The nanobody in this walk-through covered a largely helical surface of UPF0235 protein ENV50_00220, from an Armatimonadota bacterium. Two stretches of helix, an adjoining loop and a bit of strand offered it a mixture of greasy side chains, exposed backbone and charged groups. Every structure and every effect on binding described here was computed, not measured.

The target sequence: MAKGGPPKTATVRVRVQPRASTNQVVGVRDGVLCVRLTAPPVEGAANQACVEFVAEALGLRRSQVKIASGQKSRDKVLAVESITQAQLDAALSKLASSMAGAPTSTE

The starting nanobody: QVQLVESGGGLVQAGGSLRLSCGASGTISDAFWVGWYRQASGKQRELVASILFTGTTNYADSVKGRFTISRDNAKNTVYLQMNSLKPEDTAVYYCKALYIEERGLNFYWGQGTQVTVSS

The predicted pose of the binder on its target:
């Protein structure tokens, strides 16, 4: 039983592009994790797919990731339990730097 | 492409301990994260422990305090130390790693190692 102190909770802003051919991280832009999901743009399906994919991408349990806001929007905020904001930000920074340095085409 | 190989599984009495190892053909320290999953017969595969490139660890509630994930970069290996084992821990255990490569996130799975905990 927890006696005091709140559990560690961090947040991440996520922008979702639905109906993609595969689930993928597009990158991190201005602190926003940009993802493509195969799920259709139907609220329940998109939200579930978003939570599941973000958890997988960050090596986290599905149960520690929840939609905090944006249930009906492509711009979502996810709450992540049992991780500090600094730890989450470090993971996002790694994604940003690695993805930015590896584009194969300038489109 | 990375190949992951688990070892250390087997039969153990309840209350006992095992240490699983995940070796990689590539450099394990380059992984964005490495995790251990398990799948009991008839159940969905679940994440039990993970370790990020920073060393940050994460555990399922059912194993917290009993299991410890660690990474030894010199031996190019990720371990899962499993203590106070229970029959409910019986499952095939899989190593999974995520690498960030030129074409995006690449996930790799090992083939699994059986852990059987007898009462």
């Amino acid at each position: 039983m927890a006696k005091g102190g709140p559990p560690k909770t961090a947040t991440v802003r996520v922008r979702v592009q639905p109906r993609a051919s595969t689930n993928q991280v597009v990158g991190v832009r201005d602190g926003v994790l940009c993802v493509r999901l195969t799920a259709p743009p139907v609220e329940g399906a998109a939200n579930q797919a978003c939570v599941e994919f973000v958890a997988e991408a960050l090596g986290l349990r599905r149960s520690q990731v929840k939609i905090a806001s944006g249930q009906k929007s492509r711009d979502k905020v996810l709450a992540v339990e049992s991780i500090t904001q600094a730890q989450l930000d470090a993971a996002l920074s790694k994604l940003a730097s690695s993805m930015a340095g590896a584009p194969t085409s300038t489109e | 492409q990375v190949q992951l190989v688990e070892s250390g599984g087997g039969l153990v009495q309840a209350g006992g301990s095992l240490r699983l190892s995940c070796g990689a053909s590539g450099t394990i320290s380059d992984a964005f994260w490495v995790g251990w999953y398990r799948q009991a017969s008839g159940k969905q595969r679940e994440l039990v422990a993970s370790i990020l490139f920073t060393g940050t660890t994460n555990y399922a509630d059912s194993v917290k305090g009993r299991f410890t994930i660690s990474r030894d970069n010199a031996k190019n290996t990720v371990y899962l130390q499993m203590n106070s084992l229970k029959p409910e821990d019986t499952a095939v255990y899989y190593c999974k790693a995520l690498y960030i490569e030129e074409r995006g996130l690449n996930f790799y799975w090992g083939q699994g190692t059986q852990v059987t905990v007898s009462s």

Residues are numbered sequentially along each chain, without an antibody numbering scheme. Each round made one replacement in the binder and was compared with the working design, the best one up to that point.

## Round 1: S50T

The binder's S50, in CDR2, hydrogen-bonded to the backbone of target G59. The S50T variant was predicted to associate more readily than the starting design and became the working design. Threonine kept the bond and also nestled against G59, while binder L105 gained contact with target A57. Glycine leaves its backbone exposed, which probably made room for the extra methyl group.

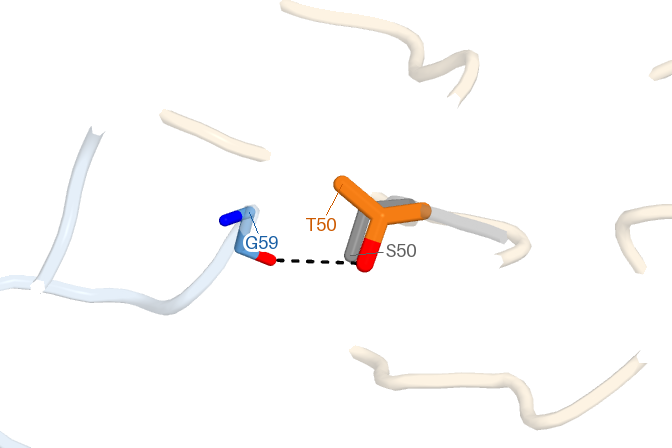
S50T beside target G59, with the old side chain in gray, the new one in orange and the target in blue. Only one of the repeated predictions is pictured each time, with dashes for its possible hydrogen bonds; the text follows the consensus of the predictions, so the two can differ.

## Round 2: I100E

In CDR3, I100 rested against target L95, S98 and M99. It seemed from the prediction that I100E would bind far less strongly than the working design, so isoleucine stayed. The variant could not be placed reliably on the target. A carboxylate is costly to bury, and this mostly greasy patch probably offered little in return.

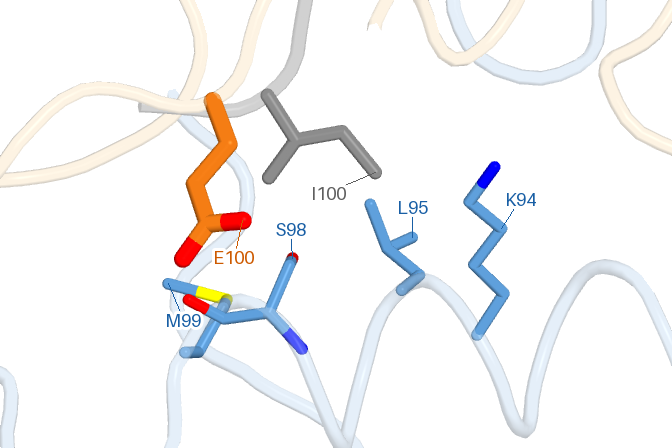
I100E with target K94, L95, S98 and M99.

## Round 3: E101I

The neighboring binder residue, E101, had no lasting contact with the target. On this prediction, E101I would make binding weaker, and it was dropped. Isoleucine found no steady partner either, although binder T56 gained a hydrogen bond to target Q87. The contacts did not explain the loss.

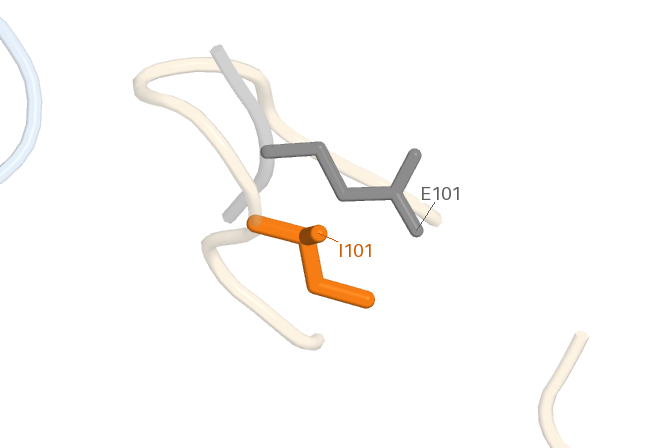
E101I, with no target residue near enough to draw.

## Round 4: F32I

F32, in CDR1, lay against target L58, A91, K94 and L95, bridging both helical stretches. The F32I variant was predicted to associate far less readily than the working design and was discarded. No dependable bound arrangement emerged. Isoleucine is hydrophobic too, but it probably lacked the reach and breadth of the ring.

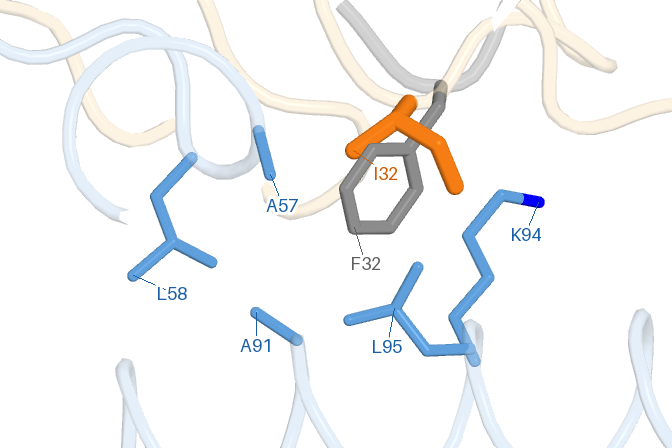
F32I with target A57, L58, A91, K94 and L95.

## Round 5: F107E

The ring of F107, in CDR3, leaned on target E56. The modelled F107E variant appeared to bind much less strongly than the working design and was set aside. Glutamate made no steady contact, and the binder sat differently on the target. Losing the ring probably removed useful packing, and repulsion from E56 may have added to the cost.

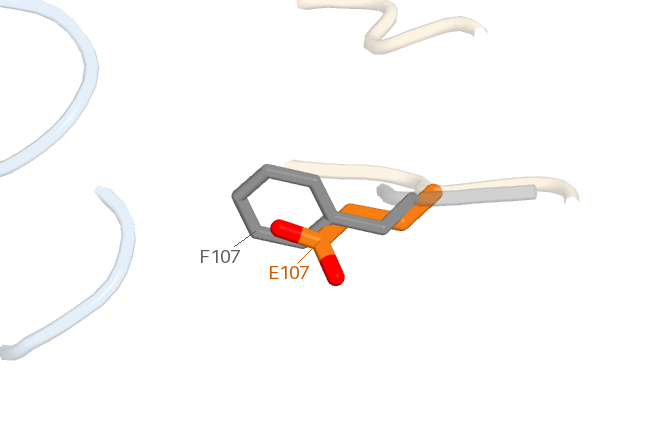
F107E, with the earlier binder laid onto the new pose and no target residue near enough to draw.

## Round 6: T54D

T54, in CDR2, only grazed target A90. On this prediction, T54D would make binding stronger, and it joined S50T in the working design. Aspartate grazed A90 just as lightly, so the contacts did not account for the gain. A longer-range attraction to target K94, one helical turn from A90, was possible but remained a guess.

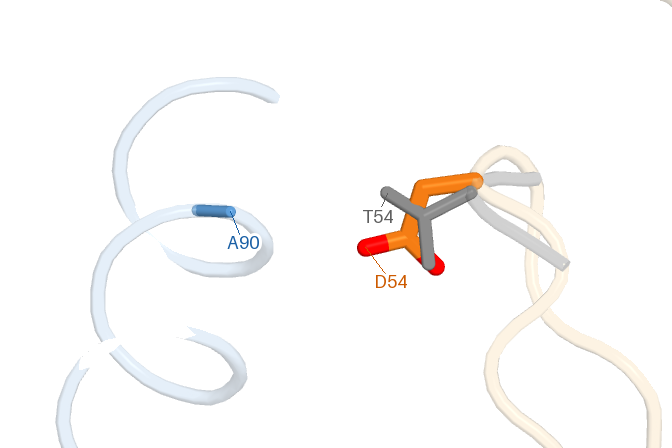
T54D beside target A90.

## Round 7: F32L

This replacement put leucine where the binder's ring met target L58, A91, K94 and L95. F32L was predicted to associate far less readily than the working design and was not kept. Its position on the target was uncertain. Leucine branches farther from the backbone than isoleucine, so the shared failure suggested that moving the branch could not make up for the ring.

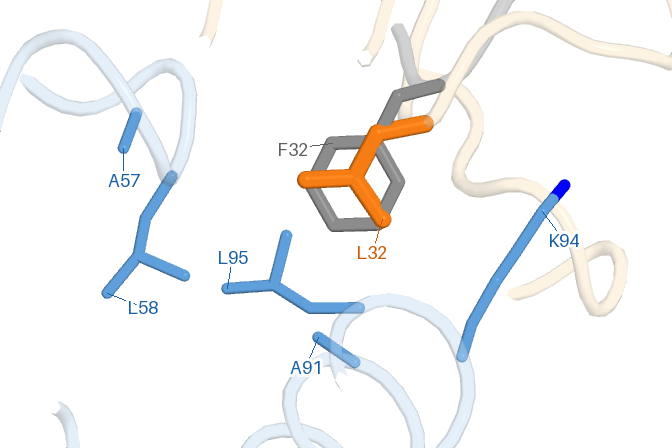
F32L with target A57, L58, A91, K94 and L95.

## Round 8: F32V

Valine was next to replace F32 against target L58, A91, K94 and L95. The computed F32V variant seemed to bind much less strongly than the working design, which kept phenylalanine. Again no trustworthy complex formed. Valine is smaller still and would presumably leave much of the space between the helices empty.

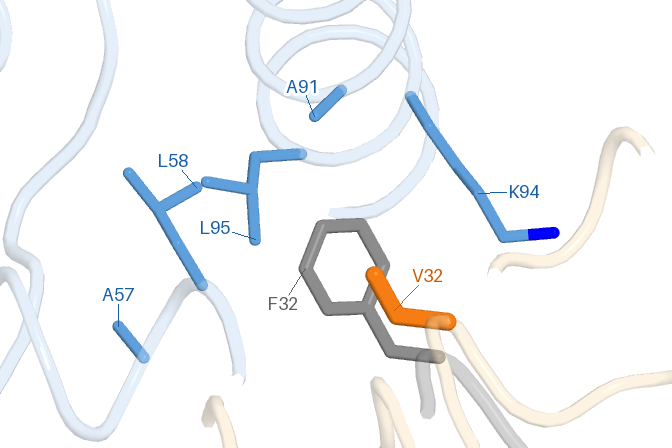
F32V with target A57, L58, A91, K94 and L95.

## Round 9: F107Q

Here glutamine replaced the binder ring that rested on target E56. On this prediction, F107Q would make binding far weaker, and it was rejected. Glutamine only brushed E56. Because it is neutral, charge repulsion could not explain both replacements at this position. The likelier common cause was the loss of a broad, nonpolar surface.

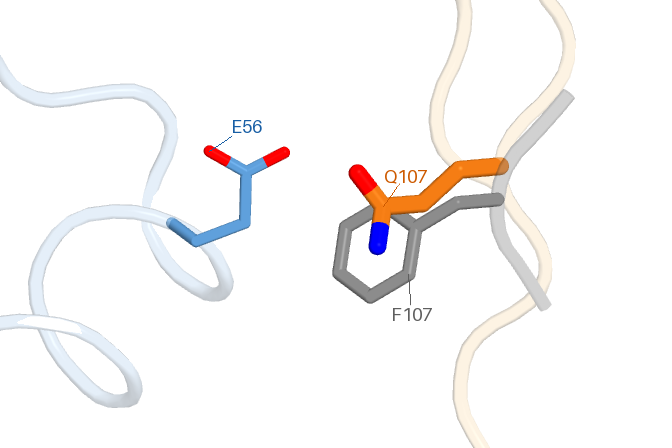
F107Q beside target E56.

## Round 10: F32R

Arginine, long and positively charged, took the place of F32 among target L58, A91, K94 and L95. The F32R variant was predicted to associate far less readily than the working design and went no further. It could not be positioned with confidence. Arginine had the reach, but probably brought unwelcome charge among the leucines and near K94. Together, these replacements suggested a need for both bulk and nonpolar character.

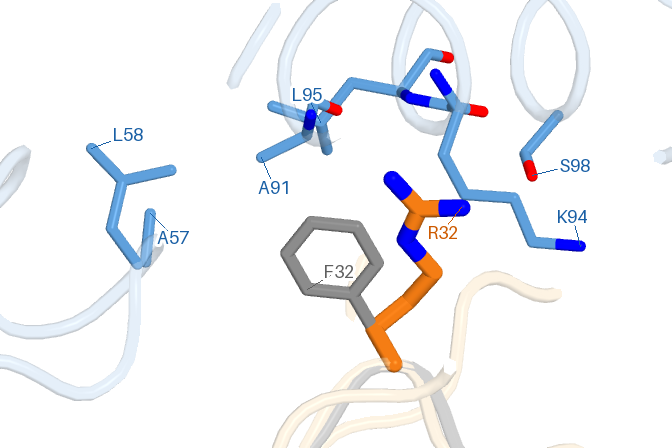
F32R laid onto the earlier design's pose, with target A57, L58, A91, K94, L95 and S98.

## Round 11: W33N

W33, in CDR1, hydrogen-bonded to the backbone of target E56 and A57 and lay against L58 and G59. In the model, W33N seemed to bind much less strongly than the working design, so tryptophan stayed. Asparagine kept the bond to A57 but lost the other contacts, and binder L47 parted from target R61. A small amide could evidently mimic the indole's hydrogen bonding in part, but not its packing.

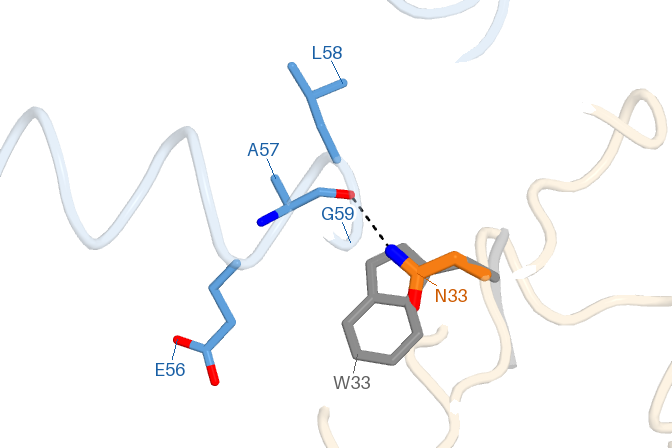
W33N with target E56, A57, L58 and G59.

## Round 12: I100M

In the working design of this round, binder I100 touched target L95 and S98. On this prediction, I100M would make binding far weaker, and it was not adopted. Methionine retained those contacts and also reached target K94, so the contacts alone did not explain the drop. Both methionine and glutamate are more flexible than isoleucine and lack its branch near the backbone, which suggested that shape mattered here.

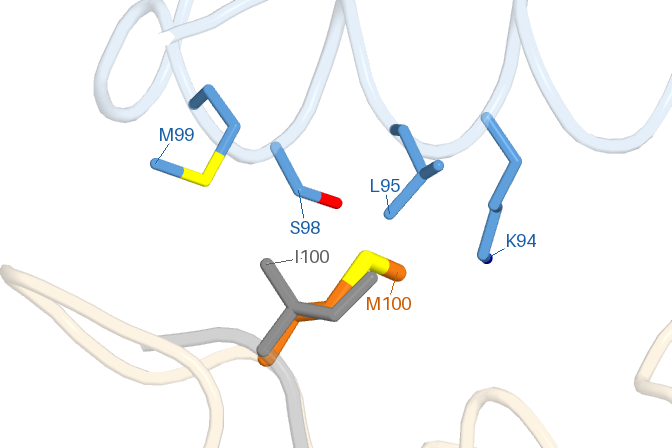
I100M with target K94, L95, S98 and M99.

## Round 13: L98A

The binder's L98, in CDR3, pressed against target A57. The L98A variant was predicted to associate more readily than the working design, and the replacement was carried forward with S50T and T54D. Alanine had no steady target contact, but its neighbors gained some: binder K96 settled against target E56, binder F107 reached target F53, and the backbone of binder L105 hydrogen-bonded to target Q24. Trimming the leucine probably let CDR3 sit closer.

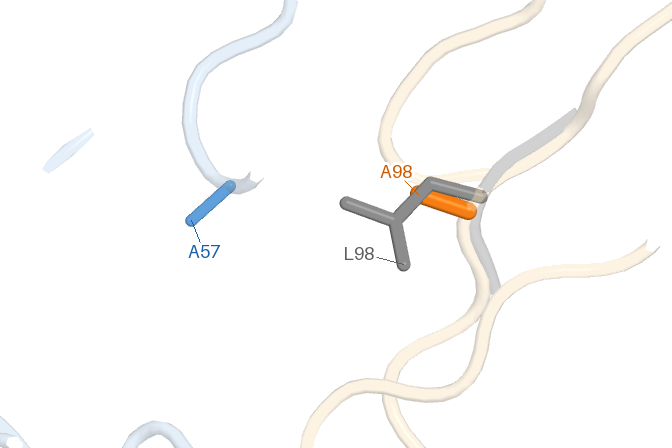
L98A beside target A57.

## Round 14: N58S

The binder's N58, in CDR2, hydrogen-bonded to target R61 and Q64. It seemed from the calculation that N58S would bind about as strongly as the working design, which stayed unchanged. Serine lost those bonds and only skimmed target G59 and R61. Hydrogen bonds that compete with water often bring little net gain, which may have been the case here.

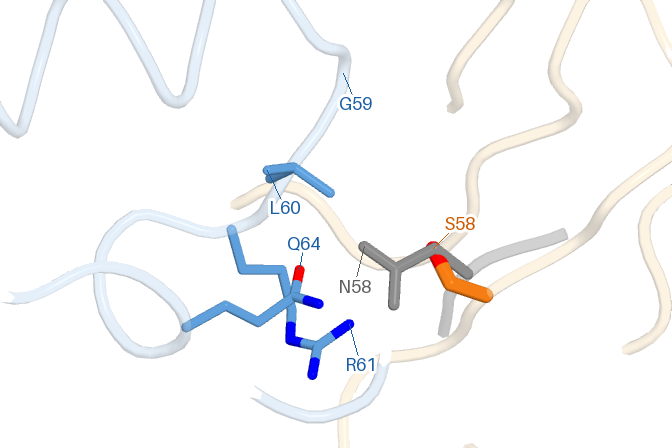
N58S with target G59, L60, R61 and Q64.

## Round 15: Y59N

Y59, also in CDR2, hydrogen-bonded through its backbone to target R61. On this prediction, Y59N would leave binding about the same, and tyrosine was retained. Asparagine made the same backbone bond, so the ring appeared to contribute little to the interface.

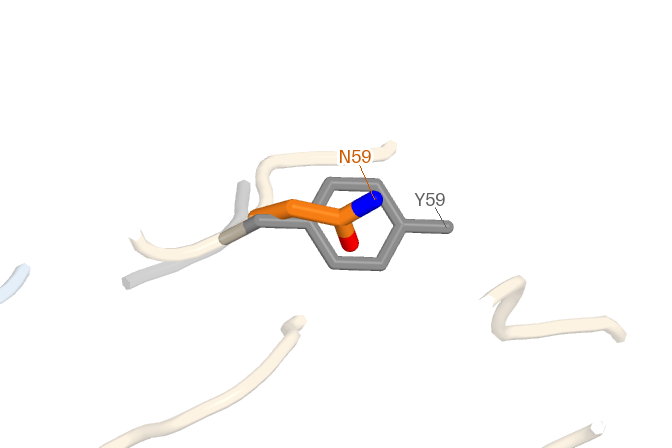
Y59N, with no target residue near enough to draw.

## Round 16: L105D

L105, in CDR3, lay against target V25 and A57, and its backbone bonded to target Q24. The L105D variant was predicted to associate far less readily than the working design and was discarded. Aspartate held no steady contact, and the interface shifted. Binder I100 left target S98 and touched V25, binder N106 bonded to the V25 backbone, and binder F53 lost target A90. A short, charged side chain probably could not cover the nonpolar patch that leucine had occupied.

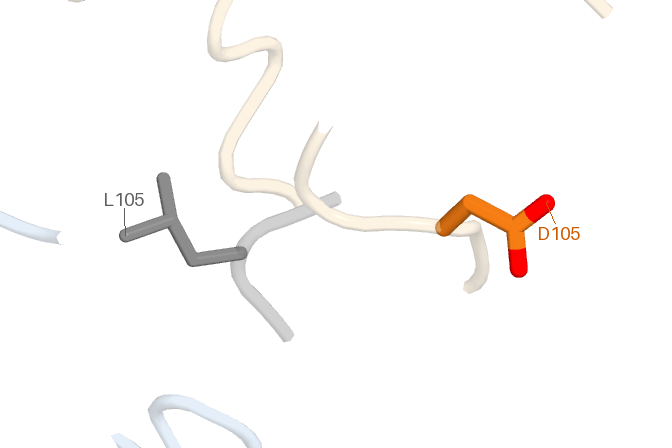
L105D, with the earlier binder laid onto the new pose and no target residue near enough to draw.

## Round 17: Y59D

Aspartate replaced binder Y59, whose backbone bonded to target R61. The modelled Y59D variant seemed to bind about as strongly as the working design and was not taken up. The backbone bond persisted, but no salt bridge with R61 appeared. As with asparagine, the side chain seemed to matter little.

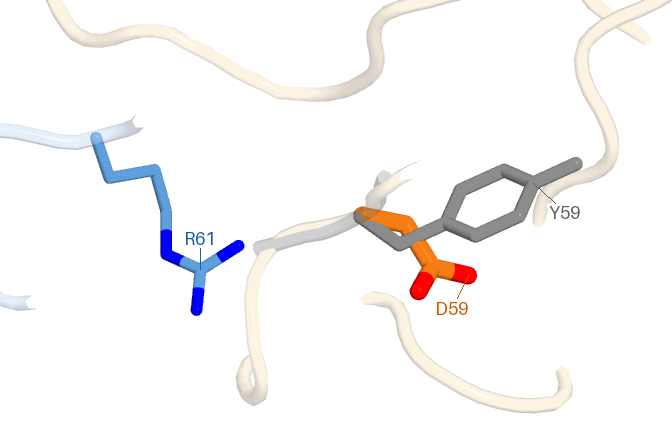
Y59D beside target R61.

## The resulting design

The best design overall carried S50T, T54D and L98A. It was predicted to bind far better than the starting nanobody, with a confidently modelled interface.

Its sequence: QVQLVESGGGLVQAGGSLRLSCGASGTISDAFWVGWYRQASGKQRELVATILFDGTTNYADSVKGRFTISRDNAKNTVYLQMNSLKPEDTAVYYCKAAYIEERGLNFYWGQGTQVTVSS

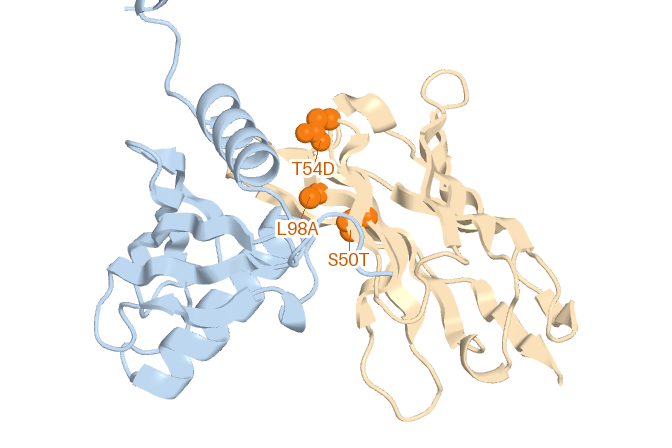
The whole final complex, with the target in pale blue, the binder in pale orange and the side chains at S50T, T54D and L98A as orange spheres.

## What this target wants

The predictions favored large or well-shaped nonpolar side chains at the binder positions that carried the interface. These were phenylalanine at 32 between the target's helices, tryptophan at 33 along target E56 to G59, isoleucine at 100 against target L95, S98 and M99, leucine at 105 over target V25 and A57, and phenylalanine at 107 against target F53, E56 and A57.

Around them, the predictions preferred threonine at binder position 50 against target G59 and a small alanine at 98. They also preferred aspartate at 54 and glutamate at 101, for reasons the contacts left unclear. Binder positions 58 and 59 tolerated the polar replacements tried. The salt bridge from binder K96 to target E56 was present at both start and finish, but its worth was never tested.

The replacements to avoid, by these predictions, were polar or charged ones at 32, 33, 100, 105 and 107. Greasy substitutes were not safe either: smaller aliphatic residues at 32 and methionine at 100 fared far worse, which suggested that this surface selected for shape as well as hydrophobicity.